# A nanobody against a Sulfurihydrogenibium SCP2 domain

The target is an SCP2 domain-containing protein from Sulfurihydrogenibium, possibly just one domain of it. Its site consists mainly of two helical stretches and nearby loop residues, with hydrophobic side chains flanked by charged ones.

Target sequence: MNQELHEIKSLIERINQEHISYLEGLNSKVLLEIHLKDGSSVFVEISKHGLKTVKPDLKKTIQNQVILSFKDLKKLIDNPSNILRFLTTGRVKVKGNIREIFEILENL

Starting binder, a 125-residue nanobody (VHH): EVQLVESGGGLVQPGGSLRLSCAASGVSPNPLGVGWFRQAPGKGREFVATHLYINNKDRTNYADSVKGRFTISRDNAGNSVYLQMNSLRAEDTAVYYCLFLDDDSPPSGELYMYWGQGTQVTVSS

Co-folded model of the target and the binder:
């Protein structure tokens, strides 16, 4: 039932461990809105403090947002070249400064 | 005002080649990317190819069904995009639409997708 939540937490821990030096240099934030199979969503903030799960109300304050299903997030992790296809077909939605978002995501 | 005009479609035999062109006006001088989609009769719009150029890095992606046969390219001046289609098959028959991906000016930088009117490609013996 909540296996996807467990997988997301594990992903967050791995990225934080592997990329903390890069993350500490960030000047901006990205909010990931991850849609789960059960219809719920998980919100993950990417900032100089690392990746962490956060409350949905941060949609009001964080301009840079990426919206996708966890299923599609896993596909992008497995094959990052899919980002172009997913972006142009609407499987991934991006709000805010897209060049800034891609700069951050390309270095994780 | 953004305007996209496709050309180069037509009737061709299986195994043949066509080169589609898309001329754009009103787009920014440095759009995020370009692409081609297609729609066969009674079907949904299908991804064919995209080329993104963000942060000095080129990223090209093709649908599995066209890899090795189709090549997307873009004029250095930035206002034309092309699709070279080789080894054409009956299943390539569709209306082909060009796509320009552009972003808003800061601070928002939101993604905009602009579509052409389409050009018909028919592959038949």
């Amino acid at each position: 039932m909540n296996q996807e939540l467990h997988e997301i937490k594990s992903l967050i821990e791995r990225i934080n461990q592997e990329h903390i030096s890069y993350l500490e240099g960030l000047n901006s934030k990205v909010l990931l809105e991850i849609h789960l199979k059960d219809g719920s969503s998980v919100f993950v903030e990417i900032s100089k403090h690392g990746l962490k799960t956060v409350k949905p109300d941060l949609k009001k304050t964080i301009q840079n947002q990426v919206i996708l299903s966890f299923k599609d997030l896993k596909k992008l992790i497995d094959n990052p070249s899919n980002i172009l296809r997913f972006l142009t077909t609407g499987r991934v939605k991006v709000k805010g400064n897209i060049r800034e978002i891609f700069e951050i995501l390309e270095n994780l | 005002e953004v305007q996209l005009v496709e050309s180069g479609g037509g009737l061709v035999q299986p195994g043949g080649s066509l080169r589609l062109s898309c001329a754009a006006s009103g787009v920014s001088p440095n759009p995020l990317g370009v692409g081609w989609f297609r729609q066969a009769p009674g079907k949904g719009r299908e991804f064919v190819a995209t080329h993104l150029y963000i942060n000095n890095k080129d990223r090209t992606n093709y649908a599995d069904s066209v890899k090795g046969r189709f090549t997307i390219s873009r004029d250095n001046a930035g206002n034309s995009v092309y699709l070279q289609m080789n080894s054409l098959r009956a299943e390539d028959t569709a209306v082909y639409y060009c796509l320009f991906l552009d972003d808003d000016s800061p601070p928002s930088g939101e993604l905009y997708m602009y579509w052409g009117q389409g050009t018909q490609v028919t592959v038949s013996s």

All structures and binding effects described here are computed, not measured. Numbering runs sequentially along each chain rather than following an antibody scheme. In each round a script mutates the baseline, meaning the best binder so far. Target residues are labelled as such, and all others belong to the binder.

## CDR1 and CDR3 around target Ile98 and Arg99

Round 1 combines p.Leu32Tyr and p.Asp103Asn. Leu32 in CDR1 rests against target Ile98 and Arg99, while Asp103 in CDR3 touches the same isoleucine and forms a salt bridge with the arginine. Against the target, this form is predicted to perform worse than the baseline. No reliable pose emerges. The larger ring may crowd the site, but either mutation could be responsible.

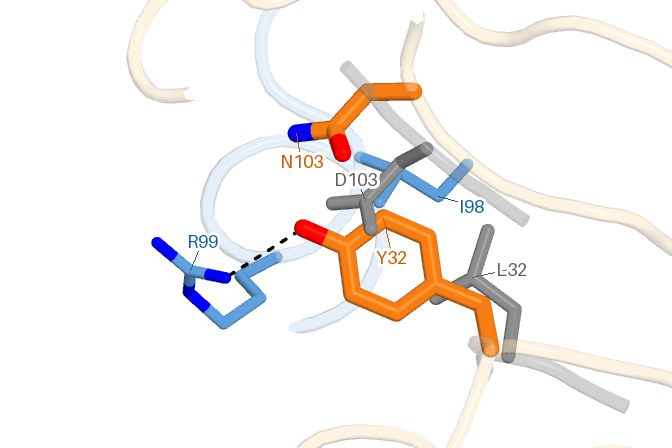
Mutations p.Leu32Tyr and p.Asp103Asn beside target Ile98 and Arg99, with old side chains gray, new ones orange and target residues blue. The close-ups each come from a single predicted structure, whose polar contacts are dashed; the text counts only contacts that most of the models share.

Round 2 makes p.Leu101Asp, p.Ser108Glu and p.Glu110Met, all in CDR3. Leu101 has no consistent target contact, Ser108 grazes target Gly96 and Asn97, and Glu110 grazes that glycine. Under this variant, interaction is expected to be strongly disfavoured. The complex cannot be placed with confidence. One possibility is that a charge at 101 disrupts hydrophobic packing that supports the loop.

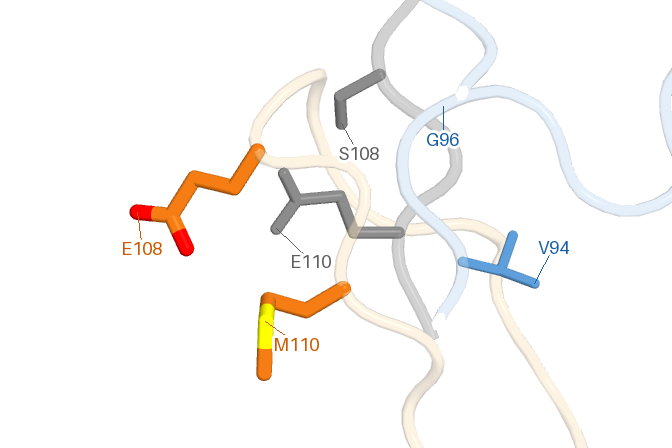
Mutations p.Glu110Met and p.Ser108Glu near target Val94 and Gly96.

## CDR2 and CDR3 across the two helices

Round 3 evaluates p.Asn30Leu, p.Leu52Val and p.Leu111Phe. Asn30 in CDR1 hydrogen-bonds through its backbone to target Arg99, Leu52 in CDR2 meets target Leu84, and Leu111 in CDR3 meets target Leu87. This binder is predicted to bind about as strongly as the baseline, which stays. Those contacts all survive, the backbone bond needing no particular side chain. Phe111 also reaches target Val94 and Ile98, without net benefit.

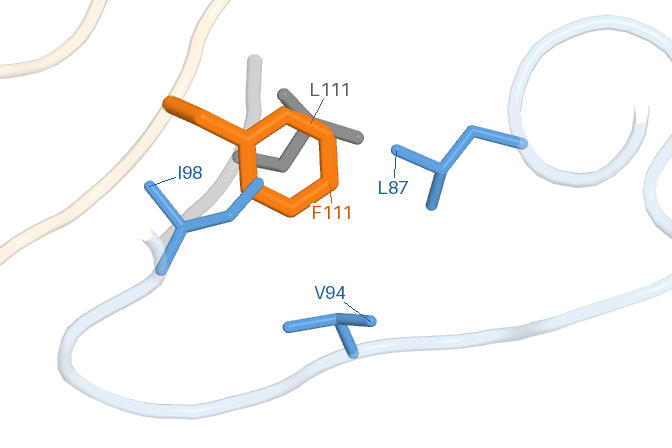
Mutation p.Leu111Phe with target Leu87, Val94 and Ile98.

Round 4 brings p.Leu52Phe, p.Glu110Tyr and p.Met113Phe. The original residues respectively contact target Leu84, skim target Gly96 and lie against target Thr88. The modelled performance is on a par with the baseline, so nothing is kept. Phe52 adds target Phe102, Phe113 adds target Leu87, and Tyr110 finds no lasting partner. Asp102 gains a salt bridge to target Arg99. More hydrophobic contact is apparently not enough.

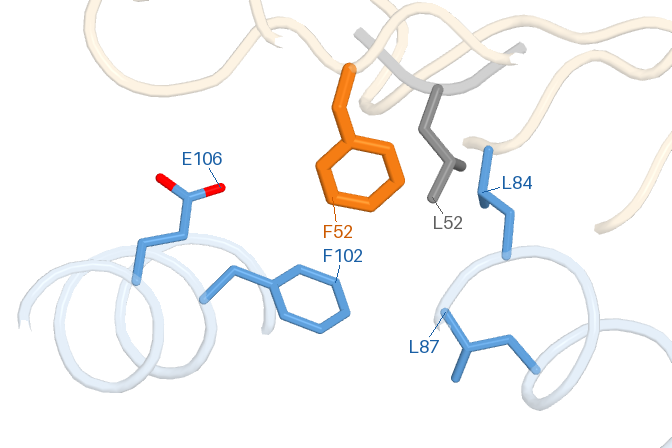
Mutation p.Leu52Phe among target Leu84, Leu87, Phe102 and Glu106.

Round 5 pairs p.Leu52Tyr with p.Asp103Val, replacing the leucine on target Leu84 and the aspartate that touches target Ile98 and pairs with target Arg99. Interaction is predicted to be strongly favoured, and both mutations enter the baseline. Tyr52 spans target Ile83, Leu84, Phe102 and Glu106, hydrogen-bonding to the glutamate. Val103 gives up the salt bridge but lies against the arginine, and Leu32 moves toward target Phe102. Tyrosine plausibly suits a hydrophobic patch with an acidic rim, though its share of the gain is not isolated.

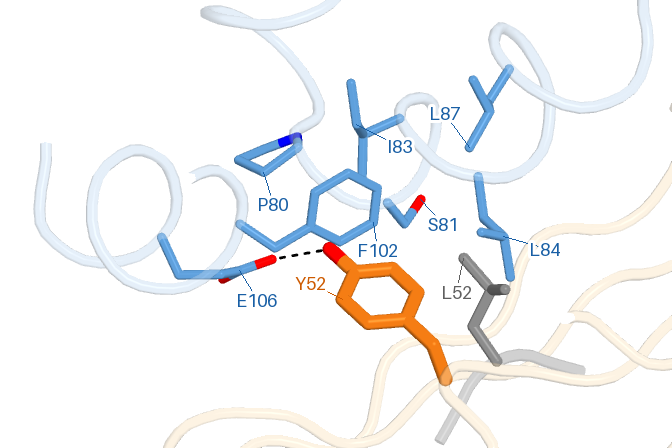
Mutation p.Leu52Tyr with target residues including Ile83, Leu84, Phe102 and Glu106.

## The loops along the second helix

Round 6 evaluates p.Asn30Asp, p.Ile54Val and p.Gly109Ser. Asn30 has its backbone bond to target Arg99, Ile54 in CDR2 covers target Phe102, Glu103 and Glu106, and Gly109 in CDR3 bonds backbone to backbone with target Ile98. Predicted binding is stronger than the baseline's, and all three are carried forward. Asp30 keeps its bond and adds a salt bridge to the arginine, a likely source of the gain. Val54 retains the same partners, while Ser109 loses the backbone bond and only brushes the target.

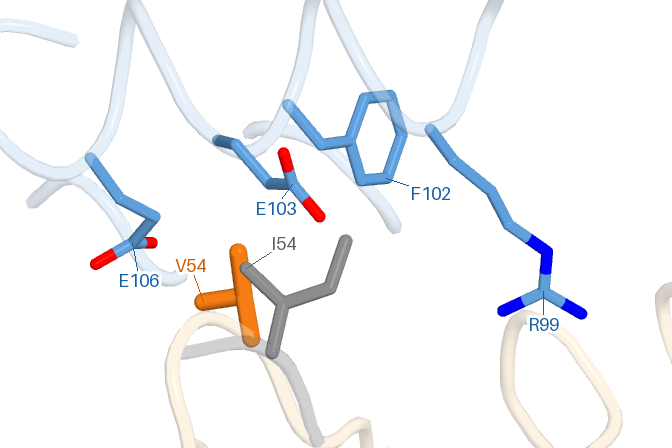
Mutation p.Ile54Val beside target Arg99, Phe102, Glu103 and Glu106.

Round 7 makes p.Leu32Ile, p.Val54Thr and p.Leu99Arg. Leu32 now touches target Ile98 and Phe102, Val54 sits on target Phe102, Glu103 and Glu106, and Leu99 in CDR3 meets target Thr88. This form is predicted to perform far worse than the baseline. There is no trustworthy pose to inspect. Burying a long, charged arginine could be costly, as could setting a hydroxyl against the target's aromatic ring.

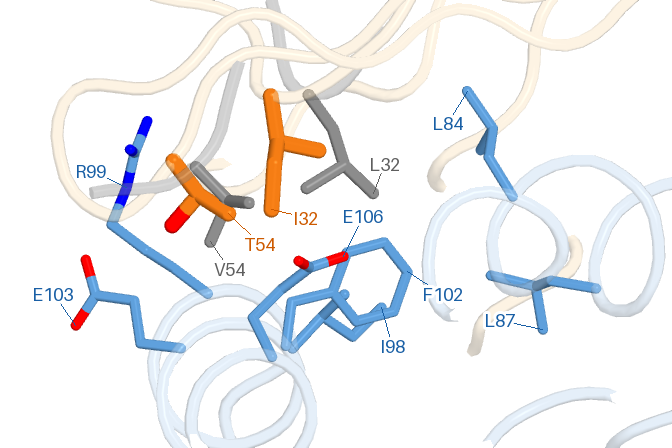
Mutations p.Leu32Ile and p.Val54Thr with target residues including Ile98, Arg99, Phe102 and Glu106.

Round 8 combines p.Arg59Lys and p.Leu111Phe. Arg59 in CDR2 leans on target Ser81 and forms a salt bridge with target Glu106, and Leu111 contacts target Leu87 and Ile98. Under this variant, modelled interaction is disfavoured. Phe111 keeps its partners and Lys59 keeps the bridge, but the serine contact goes. Framework residues Asn61 and Tyr62 also release target Arg85. Since Phe111 appeared in a neutral round, suspicion falls on lysine, which lacks arginine's broad, flat head.

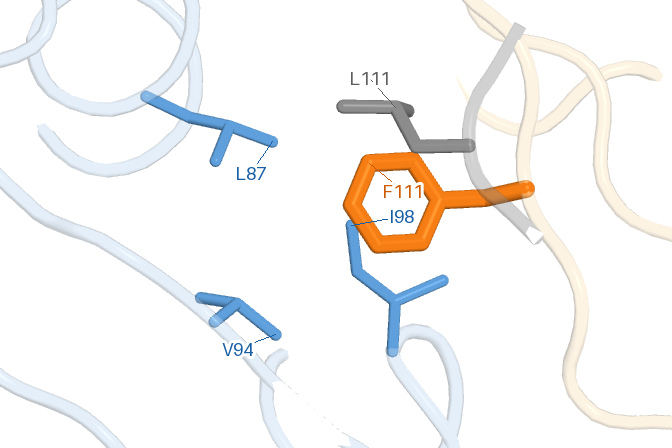
Mutation p.Leu111Phe against target Leu87, Val94 and Ile98.

## CDR1 and CDR2 around target Leu84

Round 9 evaluates p.Pro31Asn, p.Leu101Arg and p.Ser109Phe. Pro31 in CDR1 skims target Arg99, Leu101 now rests on target Leu84 and Thr88, and Ser109 brushes target Gly96, Asn97 and Ile98. This binder is expected to bind far more weakly than the baseline. Its placement is uncertain. As in round 2, a charge at 101 may suit its hydrophobic surroundings poorly, although losing proline's rigidity or adding bulk at 109 could also matter.

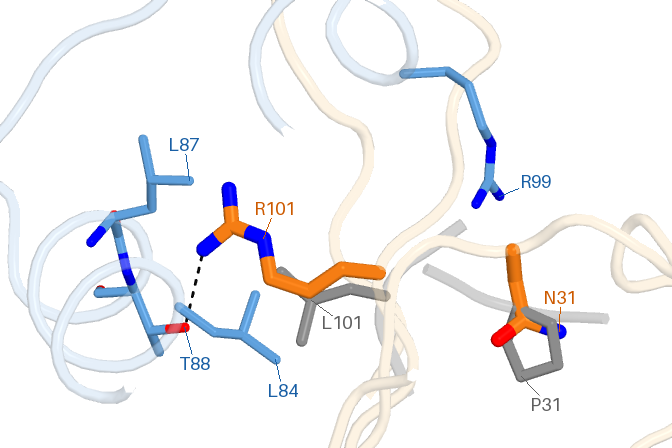
Mutations p.Leu101Arg and p.Pro31Asn near target Leu84, Leu87, Thr88 and Arg99.

Round 10 alters CDR1 with p.Pro31Tyr, p.Leu32Val and p.Gly33Asn. Leu32 contacts target Ile98 and Phe102, while Pro31 and Gly33 lightly touch target Arg99 and Leu84, respectively. Predicted performance falls far below the baseline. The binder shifts: Asn33 meets target Leu84, Tyr31 and Val32 have no stable contact, and Asp30 loses its backbone bond to target Arg99. Replacing both proline and glycine probably reshapes the loop.

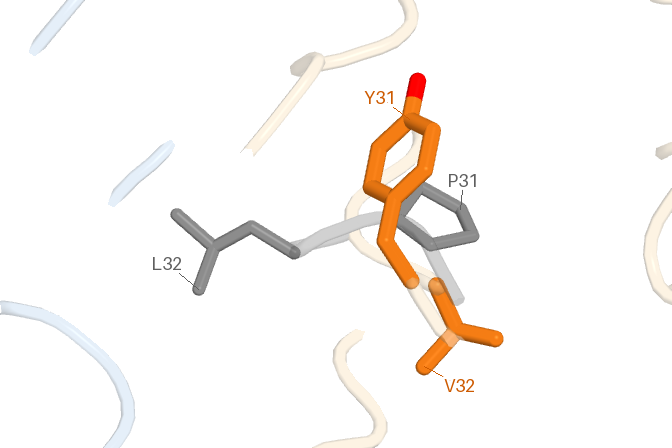
Mutations p.Leu32Val and p.Pro31Tyr, with the old binder laid onto the new pose and no target residue close enough to draw.

Round 11 brings p.Tyr52Lys, p.Arg59Lys and p.Pro107Asp. Tyr52 lies between the helices, hydrogen-bonding to target Glu106 and the backbone of target Pro80. Arg59 contacts target Ser81 and Glu106, and the backbone of Pro107 in CDR3 bonds to target Gln63. Interaction is computed to be strongly disfavoured. Lys52 takes over the salt bridge from position 59, but both it and Val54 lose target Phe102. Lys59 and Asp107 only graze the target. Charge pairing seemingly cannot replace the ring's packing.

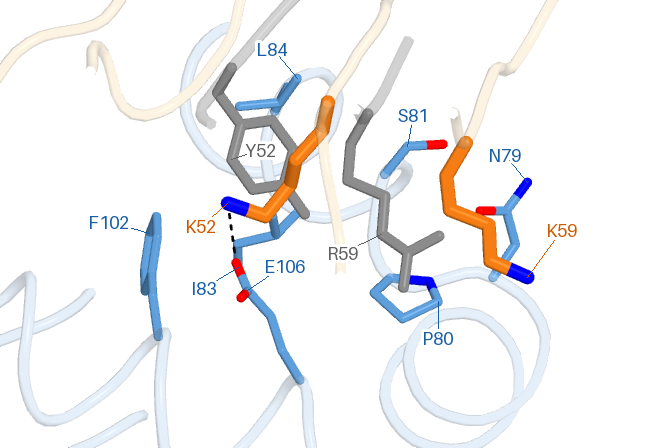
Mutations p.Tyr52Lys and p.Arg59Lys with target residues including Pro80, Ser81, Phe102 and Glu106.

Round 12 evaluates p.Asp30Gly and p.Ser108Trp. Asp30 holds target Arg99 by a backbone bond and a salt bridge, whereas Ser108 has no regular partner. Predicted binding is far weaker than the baseline's. Gly30 keeps neither interaction. Trp108 settles against target Asn97 and Arg99 and makes a backbone bond with target Ile98, but framework Phe37 loses target Thr88 and Thr89. The bulky ring may gain its contacts at the expense of the overall fit.

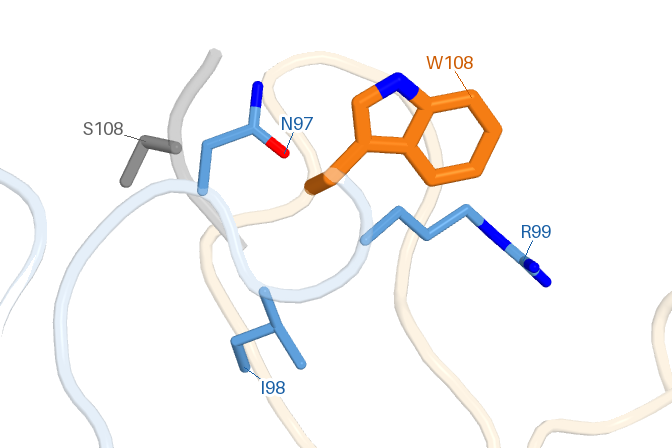
Mutation p.Ser108Trp beside target Asn97, Ile98 and Arg99, with the old binder laid onto the new pose.

Round 13 makes p.Gly33Leu, p.Tyr52Phe and p.Leu111Glu. Gly33 skims target Leu84, Tyr52 packs and hydrogen-bonds across both helices, and Leu111 touches target Leu87 and Ile98. This form is predicted to perform far worse than the baseline. The pose moves, with Leu33 on target Leu84, Phe52 merely brushing target Glu106, and Glu111 disengaged. As in round 10, a side chain at 33 may displace the binder, and the missing hydroxyl at 52 may compound this.

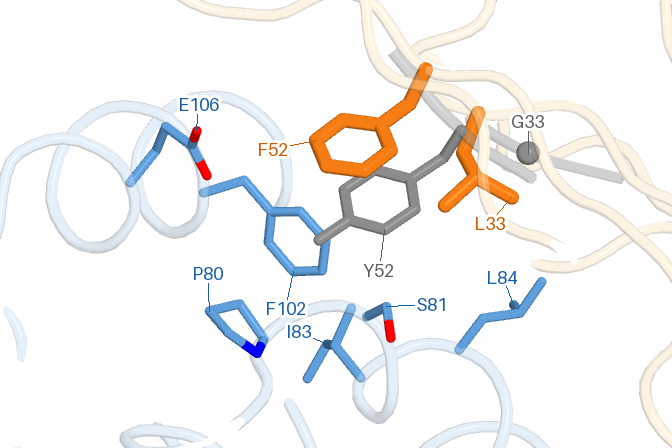
Mutations p.Tyr52Phe and p.Gly33Leu with target residues including Pro80, Leu84, Phe102 and Glu106.

## CDR3 along the first helix and the Gly96 loop

Round 14 combines p.Val34Ala, p.Leu101Val and p.Ser108Val. Val34 in CDR1 grazes target Leu84, Leu101 rests on target Leu84 and Thr88, and Ser108 has no persistent contact. Under this variant, interaction is predicted to be favoured, and it becomes the baseline. Ala34 still grazes the leucine, Val101 keeps that contact alone, and Val108 reaches target Gln63. Pro107 and Ser109 gain backbone-to-backbone bonds with target Asn97 and Gly96, respectively. Compact side chains may let CDR3 settle against the target's loop.

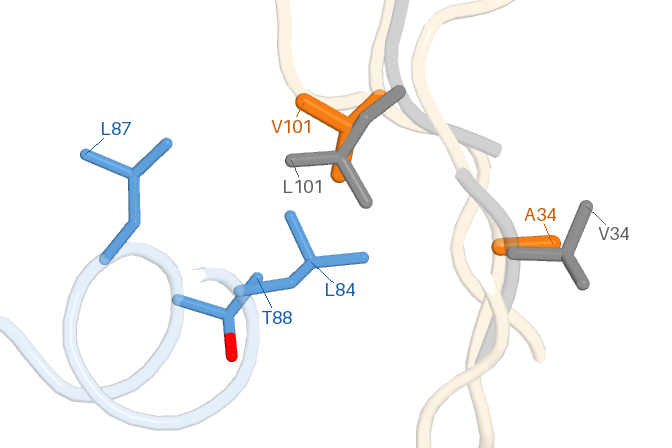
Mutations p.Leu101Val and p.Val34Ala near target Leu84, Leu87 and Thr88.

Round 15 evaluates p.His51Tyr, p.Leu99Gln and p.Met113Trp. His51 in CDR2 skims target Leu84, Leu99 meets target Thr88, and Met113 covers target Leu87 and Thr88. This binder is expected to bind more weakly than the baseline. Tyr51 and Trp113 keep the same partners, but Gln99 hardly reaches the threonine. Val101 loses target Leu84, and framework contacts with target Ser81 and Arg85 loosen. Together with round 7, this suggests that position 99 prefers a nonpolar side chain.

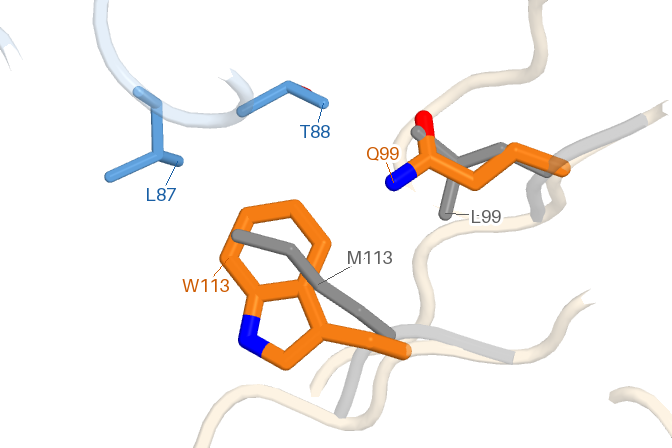
Mutations p.Met113Trp and p.Leu99Gln beside target Leu87 and Thr88.

Round 16 brings p.Leu32Val, p.Ser109Tyr and p.Met113Asn. Leu32 touches target Phe102, Ser109 bonds to the backbone of target Gly96 and contacts target Ile98, and Met113 lies on target Leu87 and Thr88. Modelled performance is worse than the baseline's. Val32 adds target Ile98 and Arg99, but Asn113 disengages and Tyr109 turns to target Lys93. Both backbone bonds gained in round 14 disappear, which probably contributes along with the lost methionine packing.

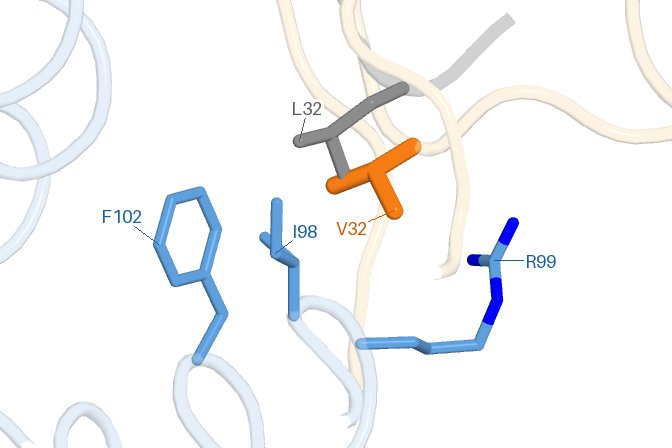
Mutation p.Leu32Val with target Ile98, Arg99 and Phe102.

Round 17 pairs p.Pro106Glu with p.Leu111Asp in CDR3. Pro106 rests on target Asn97, and Leu111 on target Leu87 and Ile98. Interaction is predicted to be roughly unaffected, and the baseline stands. Neither new residue holds a contact, and the backbone bonds to target Gly96 and Asn97 are lost. However, Tyr112 takes over the leucine's partners, and Asp104 replaces Asp30 in pairing with target Arg99. This rearrangement may offset the losses.

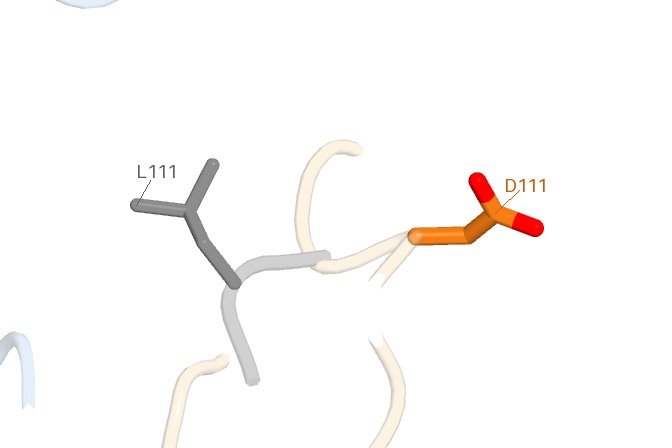
Mutation p.Leu111Asp, with the old binder laid onto the new pose and no target residue near enough to show.

## The whole interface

The best design is the round 14 binder, carrying p.Asn30Asp, p.Val34Ala, p.Leu52Tyr, p.Ile54Val, p.Leu101Val, p.Asp103Val, p.Ser108Val and p.Gly109Ser. It is predicted to bind far better than the starting nanobody, with a confidently modelled interface.

Final sequence: EVQLVESGGGLVQPGGSLRLSCAASGVSPDPLGAGWFRQAPGKGREFVATHYYVNNKDRTNYADSVKGRFTISRDNAGNSVYLQMNSLRAEDTAVYYCLFVDVDSPPVSELYMYWGQGTQVTVSS

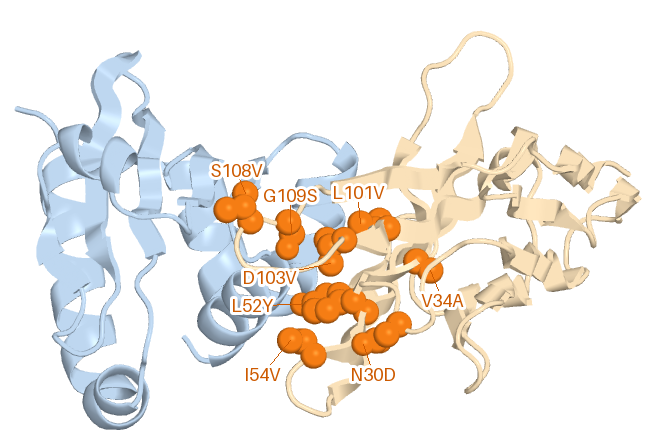
The final complex, with the target pale blue, the binder pale orange and side chains that differ from the start as orange spheres.

Because mutations come in groups, preferences at single positions remain inferences. The predictions favour tyrosine at binder position 52, with its ring over target Ile83, Leu84 and Phe102 and hydrogen bonds to target Pro80 and Glu106. Around it they favour nonpolar side chains at 32, 54, 99, 101, 103 and 113. Charges fit at the rim, with Arg59 facing target Glu106 and an aspartate facing target Arg99. Framework residues 37, 47 and 60 to 62 hold the first helix, while compact residues at 108 and 109 accompany backbone pairing with the target's loop. Leu111 appears replaceable when a neighbour covers its patch.

The predictions weigh against charged or polar residues at 99 and 101, lysine at 52 or 59, large aromatics at 108 or 109, and changes to Pro31, Leu32 and Gly33. Above all, they favour preserving the fit across both helices over adding bulk for a local contact.